Q: The target is the SUKH-3 immunity protein of a toxin-antitoxin system from Actinomycetes.

Target sequence: MTETVGRELVARLHRVAVEFVLPDGLRVEDAVVLAEDLVAAGFTGSATVEVASLERGAIRSDAEHPIREMLAEYGIRVPVPTDADDEYRLLLTAFGYWNLPLHFFEGPFYVRIPAWEDQGPLDRTLVTLLDRRDHETSPDARLSVEDEMRTAVRALVPAV

Starting minibinder: SLLIPDDLDADDPEDVEFFLNHLQFQMVFAPDPVKDPEFRESVKEKLKDPKFREKVKEKIKNNKRLQEFLAEILGDDPEFPGDFVPAR

This is the structural model for those sequences.
Amino acid sequence: MTETVGRELVARLHRVAVEFVLPDGLRVEDAVVLAEDLVAAGFTGSATVEVASLERGAIRSDAEHPIREMLAEYGIRVPVPTDADDEYRLLLTAFGYWNLPLHFFEGPFYVRIPAWEDQGPLDRTLVTLLDRRDHETSPDARLSVEDEMRTAVRALVPAV
Amino acid sequence: SLLIPDDLDADDPEDVEFFLNHLQFQMVFAPDPVKDPEFRESVKEKLKDPKFREKVKEKIKNNKRLQEFLAEILGDDPEFPGDFVPAR
């Protein structure tokens, strides 16, 4: 009997939840494969079984509810943003407080930050830091810029 | 709820990062992780290892929100007196 979700499955649950938050980021097939592997490991909650039964090609609108319910079986509640500003704050919160790699957030940051006409101090800081990181060739220097970005977010965006 | 694995190695930087990433994930995605007794116990069990605890303390020394979260998880447990308590 397996009572603890293994590290690899935990990391995949994290990824699905983060992808769920990202605009157009949820990959339904990844969630289905994850559900299949969770069932194989002995985690047979009804929503997990339902997600494992989805077509790998199911469209997001048909899969969102079962995937959200599967995540809930593991104590994961994905916030539902109410508008574009709320969605952006959620992305900033996720980036600043999850300590996940920046590449999960690069697309949304590059799309959202340049598109806003009246940028605040945090947005200007993030644009500057992203530009600096993109011109860094040292892996250590790139990681240092990423840490500065997280520090700026944590200083200016309260945790949800 | 997802628990802290008991096999994280204090000498493996990726394992310390996993611990921190998982805590931060719980802060955002879990409904009320500080009131989940199994999760709290899994965190406490890992922090009983003084080497692991010191690596975590160093990694989060400038992260007040994460310090506050761990302080709530640990509560008034005498095994962890004053650990992760923010200055204010």

A: All structures and outcomes here are computed rather than measured, with each effect resting on how a prediction rates the interface.

Q: Is binding predicted to be tighter or looser after p.His22Tyr in the binder?

A: Much looser, so the starting design remains the running best. His22, in the binder's first helix, lies against the target's His14 and hydrogen bonds to it. With tyrosine, the model finds no reliable bound arrangement. The longer side chain carries its polar group farther out, and probably cannot reproduce that close pairing.

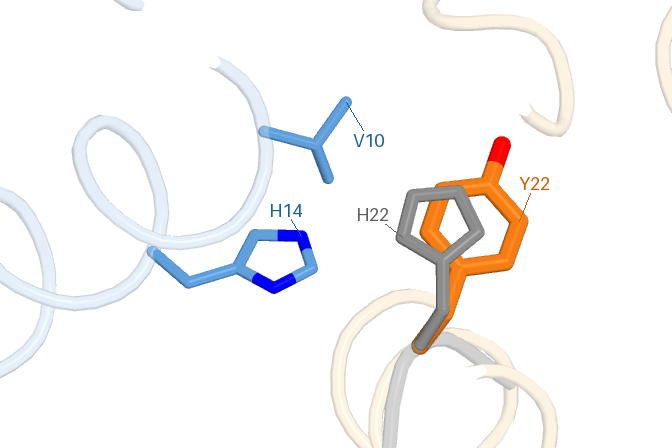
The site of p.His22Tyr beside target Val10 and His14, with the old side chain gray, the new one orange and target residues blue. Dashes in these pictures mark polar contacts in a single prediction; only those that persist from model to model count as bonds in the text.

Q: If we introduce p.Gln24Arg, should we expect the binder to improve?

A: Yes, improvement is expected, and this candidate becomes the running best. Gln24, also in the first helix, touches target Tyr97, Trp98 and Asn99 and hydrogen bonds to the Asn99 backbone. Arginine keeps only the Tyr97 contact, the binder shifts, and its Glu17 loses a hydrogen bond to Asn99. Arginine's flat, charged tip suits an aromatic neighbor, but the gain may belong to the new placement as a whole.

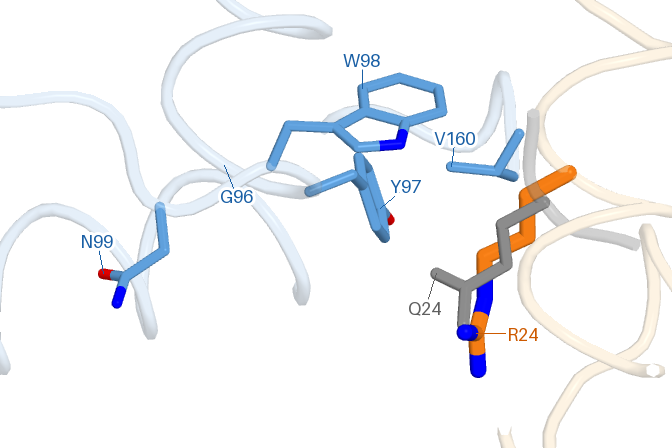
The change p.Gln24Arg, with target Tyr97, Trp98, Asn99 and Val160.

Q: I'm tempted to drop p.Ala30Ser from the panel. Would that mean missing a better binder?

A: No, it is predicted to bind about the same, and alanine stays. This binder loop residue only grazes target Gly75 in either form, so the added hydroxyl seems to have little to work with.

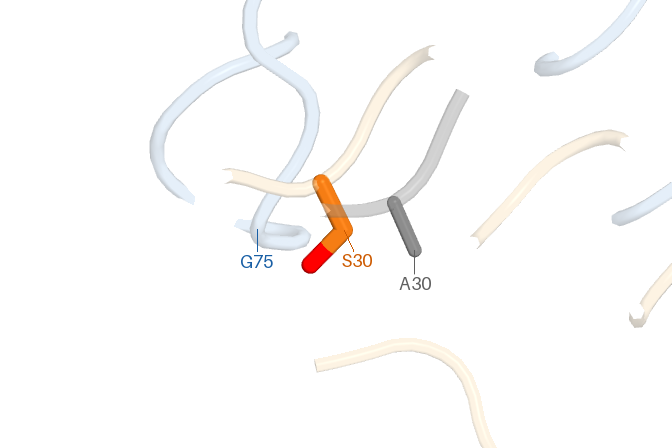
The change p.Ala30Ser near target Gly75.

Q: Tighter or looser after p.Phe25Val?

A: Far looser, by the prediction, so it is set aside. Phe25 extends from the binder's first helix onto target His14, Ala17, Ile76 and Trp98. The valine candidate has no dependable docked structure. Valine is hydrophobic too, but likely too short to span those residues, and its branching suits a helix poorly.

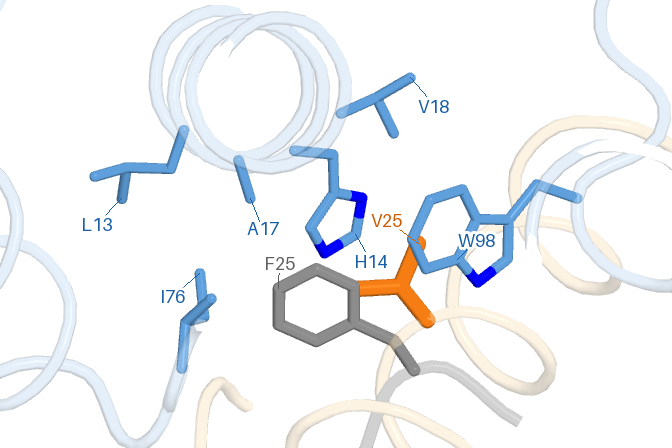
The change p.Phe25Val among target His14, Ala17, Ile76 and Trp98.

Q: Should we expect an improvement from p.Asp9Ser?

A: Yes, the model favors it, and it joins p.Gln24Arg in the running best. Neither aspartate nor serine at this binder loop position makes lasting contact with the target, so contacts do not explain the gain. Removing a negative charge or altering the loop's shape might matter indirectly.

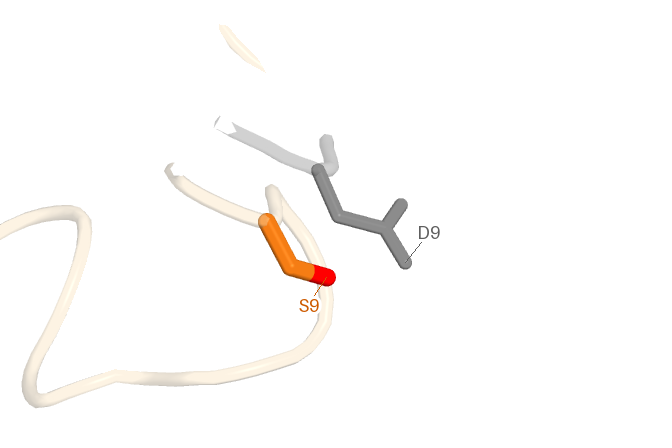
The change p.Asp9Ser, with no target residue near enough to draw.

Q: Would dropping p.Met27Val mean missing a better binder?

A: No, drop it; predicted binding declines. Methionine and valine at this spot in the first helix both just brush Val160, the target's last residue. Elsewhere, binder Pro31 gains contact with target Arg77, while binder Phe18 loses target Ala11. Valine's weaker preference for helices could be unsettling the segment.

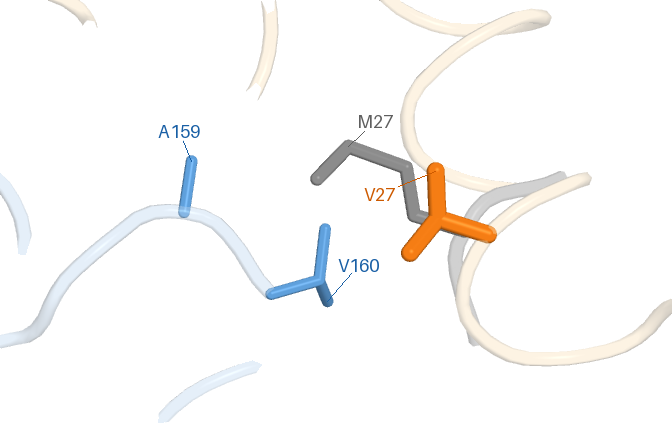
The change p.Met27Val beside target Ala159 and Val160.

Q: Which way does predicted binding go with p.Val28Ala, tighter or looser?

A: Much looser, and valine is kept. Val28, late in the binder's first helix, rests against target Trp98 and Val160. Alanine loses both and touches Tyr97 instead. A lone methyl group is probably too little to cover that hydrophobic surface.

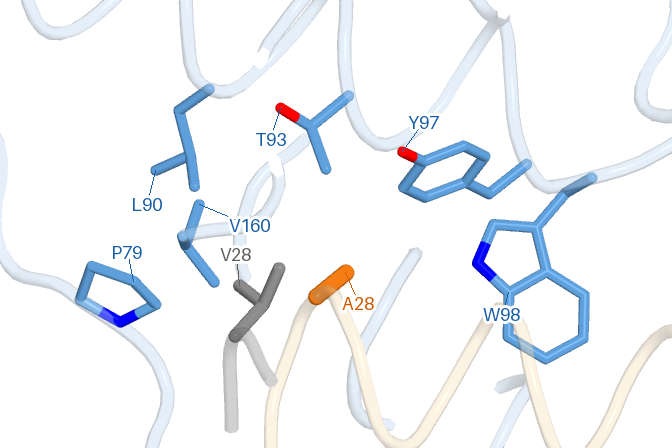
The change p.Val28Ala, with target Tyr97, Trp98 and Val160.

Q: If we introduce p.Leu2Tyr, should the binder improve?

A: No, expect a steep decline; the running best stands. Leu2, in the binder's opening loop, nestles among target Val5, Val10, Leu13, Tyr74 and Ile76, and its backbone hydrogen bonds to that of Tyr74. With tyrosine, the prediction cannot place the binder with confidence. This greasy pocket seems ill suited to a long, rigid ring ending in a hydroxyl.

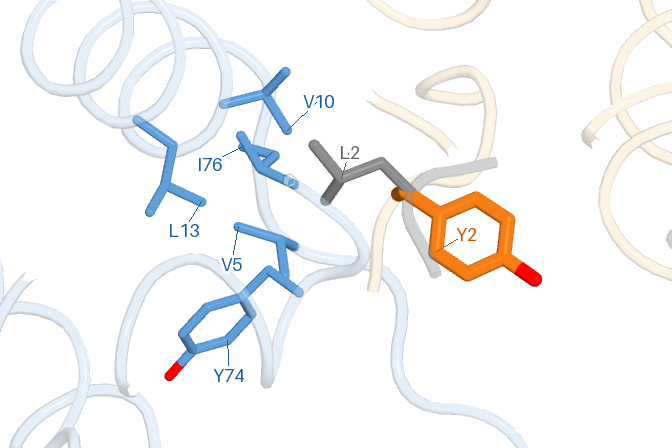
The change p.Leu2Tyr among target Val5, Val10, Leu13, Tyr74 and Ile76.

Q: Suppose I leave out p.Met27Ser. Do I miss a better binder?

A: No, its predicted binding is far weaker, so methionine stays. Serine actually sits more firmly against target Val160 than methionine does, so lost contact there is no explanation. Serine and valine are both shorter than methionine and less at home in a helix, which suggests that Met27 supports the binder's own structure.

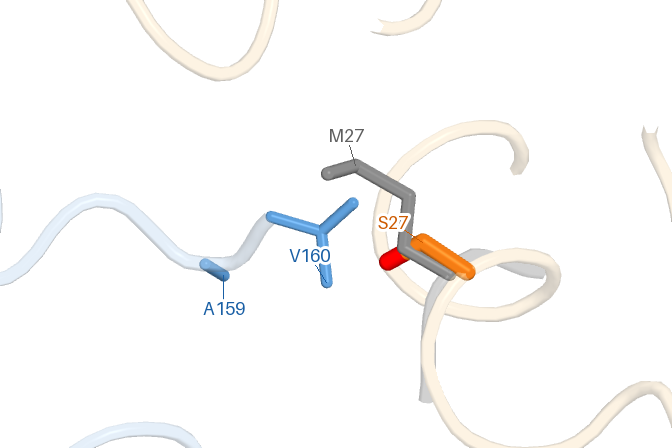
The change p.Met27Ser beside target Ala159 and Val160.

Q: Tighter or looser binding after p.Phe29Tyr?

A: Tighter, the model says, and the change is carried into the running best. Phe29, at the end of the binder's first helix, contacts target Ala17, Val18, Val21, Ile76, Val78, Pro79 and Trp98. Tyrosine gives up Val21, Ile76 and Val78 but keeps the rest, along with a backbone-to-backbone hydrogen bond to target Arg77. Binder Pro5, Asn21 and Pro31 also gain contact with target Gly6, Tyr97 and Arg77, respectively. No new hydrogen bond appears for the hydroxyl, so the benefit may come from slightly better seating overall.

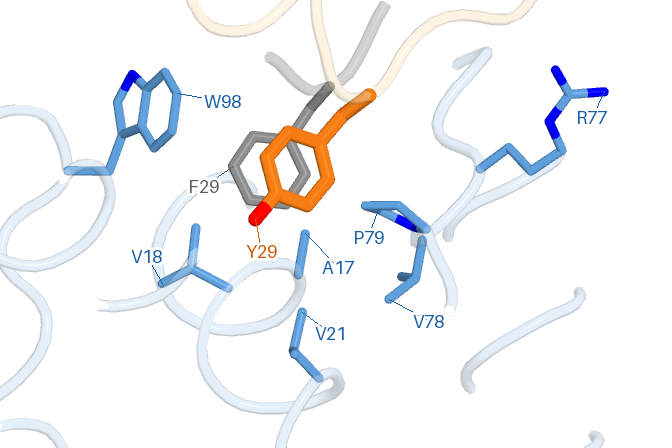
The change p.Phe29Tyr, with target Ala17, Val18, Val21, Arg77, Pro79 and Trp98.

Q: Should we expect p.Phe25His to improve the binder?

A: No, expect a large decline, and the change is not kept. Phenylalanine's packing against target His14, Ala17, Ile76 and Trp98 gives way to an uncertain complex. Histidine retains a flat ring, but a smaller, polar one, presumably a poor match for this largely nonpolar site.

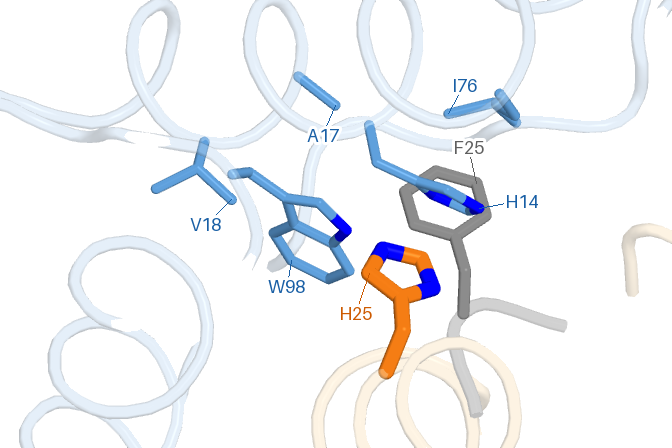
The change p.Phe25His among target His14, Ala17, Ile76 and Trp98.

Q: I'm inclined to skip p.Phe25Tyr. Would I be passing over a better binder?

A: No, predicted binding falls sharply, and no convincing pose emerges. The only addition is a hydroxyl, which may be crowded or left without a partner where the binder's Phe25 fits. What helps at binder position 29 does not transfer here, and phenylalanine stays.

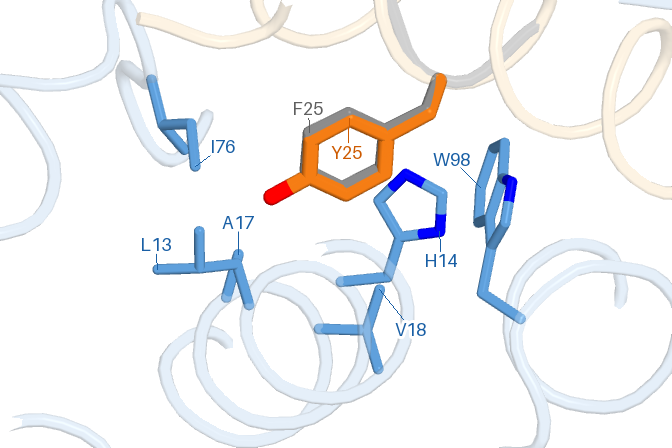
The p.Phe25Tyr variant laid onto the earlier design's pose, with target Leu13, His14, Ala17, Ile76 and Trp98.

Q: Is p.Arg65Asn predicted to tighten or loosen binding?

A: Neither, really, so the running best keeps arginine. Arg65, in the binder's fourth helix, leans on target Val160. Asparagine instead hydrogen bonds to the backbone of target Ala159, and binder Leu3 picks up contact with target Thr4. The exchange appears roughly even; a new hydrogen bond need not bring a net gain.

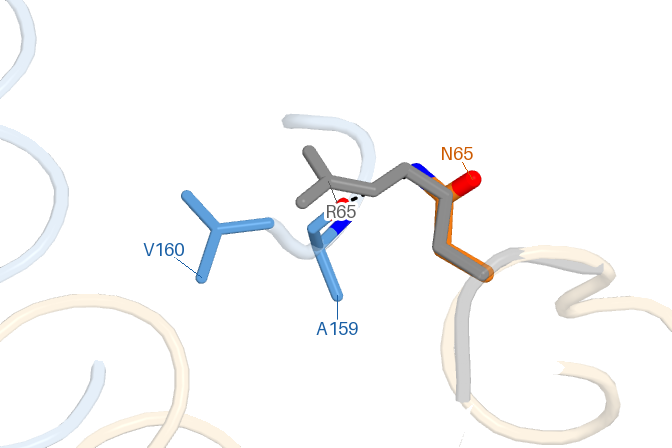
The change p.Arg65Asn beside target Ala159 and Val160.

Q: If we introduce p.Glu38Phe, should we expect improvement?

A: No, expect no meaningful change, and it is not adopted. This position in the binder's second helix has no consistent contact with the target as either residue, so the ring apparently finds nothing to bury itself against. Binder Val28 loses touch with target Val160, at no evident cost.

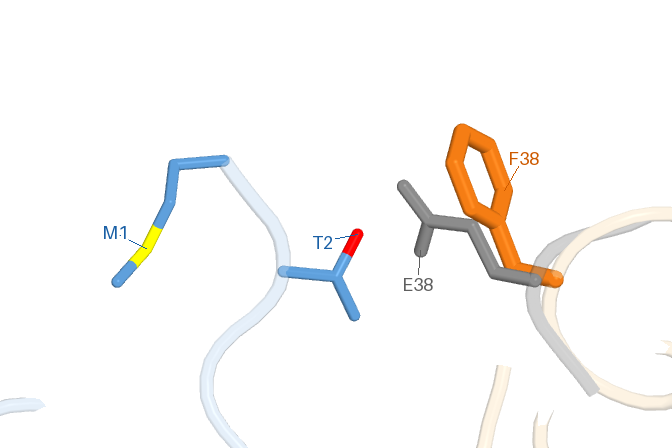
The change p.Glu38Phe, with target Met1 and Thr2.

Q: Would taking p.Phe25Trp off the panel cost us a better binder?

A: No, it is predicted to bind far worse, so it can go. The model no longer settles on a bound position. Tryptophan's double ring is probably too bulky for the space that phenylalanine fills between target His14, Ala17, Ile76 and Trp98.

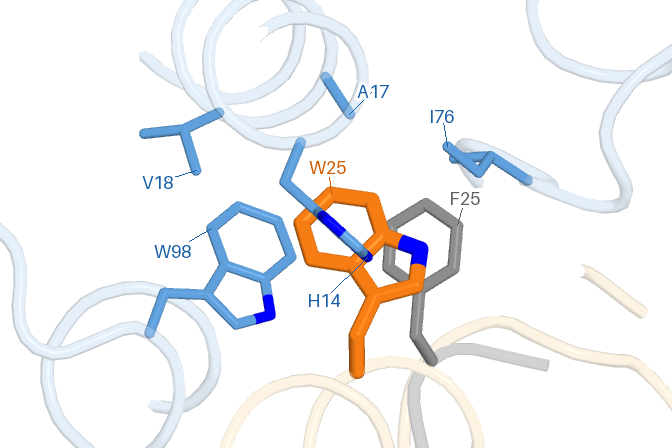
The change p.Phe25Trp among target His14, Ala17, Ile76 and Trp98.

Q: Tighter or looser after p.Tyr29Asn?

A: Much looser in the prediction, so tyrosine remains. The binder's Tyr29 covers target Ala17, Val18, Pro79 and Trp98, whereas asparagine yields no trustworthy complex. Its backbone could in principle still bond to target Arg77, but that seems insufficient without the broad ring that phenylalanine and tyrosine both supply.

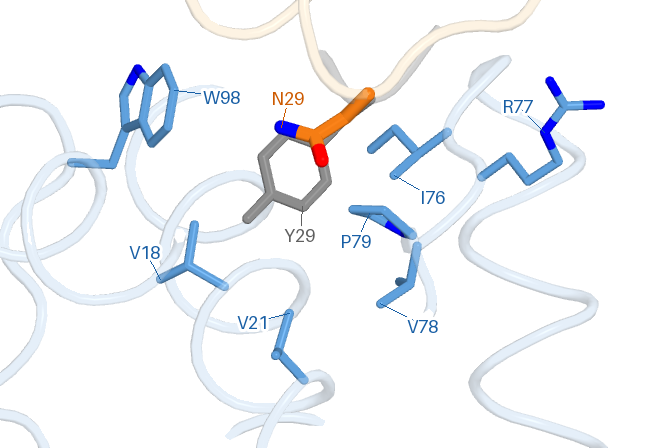
The p.Tyr29Asn variant laid onto the earlier design's pose, with target Val18, Arg77, Pro79 and Trp98.

Q: Should we expect a better binder with p.Ile4Leu?

A: No, expect a decline, and isoleucine stays. Either residue in the binder's opening loop only skims target Thr4. The losses lie elsewhere: binder Pro5, Leu8 and Phe18 let go of target Gly6, Arg7 and Ala11, respectively. Isoleucine's branching near the backbone may hold the loop in a shape that positions those residues.

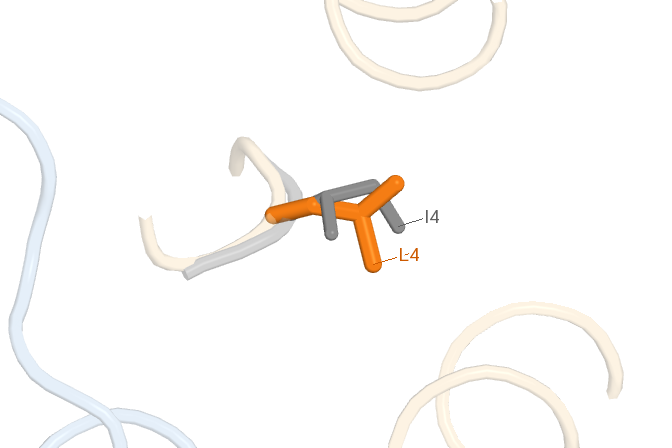
The change p.Ile4Leu, with no target residue near enough to draw.

Q: I'm tempted to drop p.Phe25Leu. Would that mean missing a better binder?

A: No, drop it; computed binding is far poorer, with no well-defined pose. Leucine is hydrophobic and comfortable in a helix, but lacks a flat aromatic face to lay against target His14 and Trp98. With valine, histidine, tyrosine and tryptophan also faring badly, the site appears to need phenylalanine's size, shape and nonpolar character together.

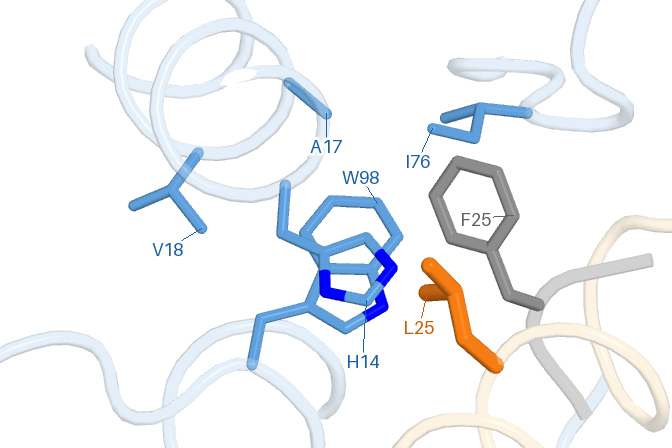
The change p.Phe25Leu among target His14, Ala17, Ile76 and Trp98.

Q: Which design is best overall?

A: The one carrying p.Asp9Ser + p.Gln24Arg + p.Phe29Tyr. It is predicted to bind far better than the start, with a confidently modelled interface.

Its sequence is: SLLIPDDLSADDPEDVEFFLNHLRFQMVYAPDPVKDPEFRESVKEKLKDPKFREKVKEKIKNNKRLQEFLAEILGDDPEFPGDFVPAR

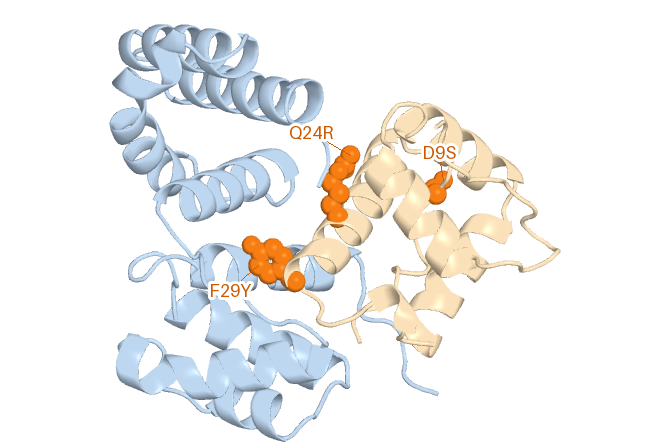
The whole final complex, with the target pale blue, the binder pale orange and the side chains that differ from the start as orange spheres.

Q: What does this target want from a binder?

A: The predictions favor closely fitted hydrophobic side chains from the binder's opening loop and first helix. They favor leucine at position 2 in the pocket around target Val10 and Ile76, phenylalanine at 25 among target His14, Ala17 and Trp98, valine over alanine at 28, and an aromatic ring at 29, preferably tyrosine. Among the polar residues, they favor His22 paired with target His14, and Arg24 against target Tyr97. Binder Phe18 packs along the target helix bearing Arg7, and binder Asp15 forms a salt bridge with that arginine, though neither is tested by a change.

Ser9, Ile4 and Met27 are also preferred, probably for indirect reasons, while binder positions 30, 38 and 65 are indifferent to the changes tried. The predictions argue against replacing Phe25, putting tyrosine at 2 or 22, and shrinking the side chains at 27, 28 or 29.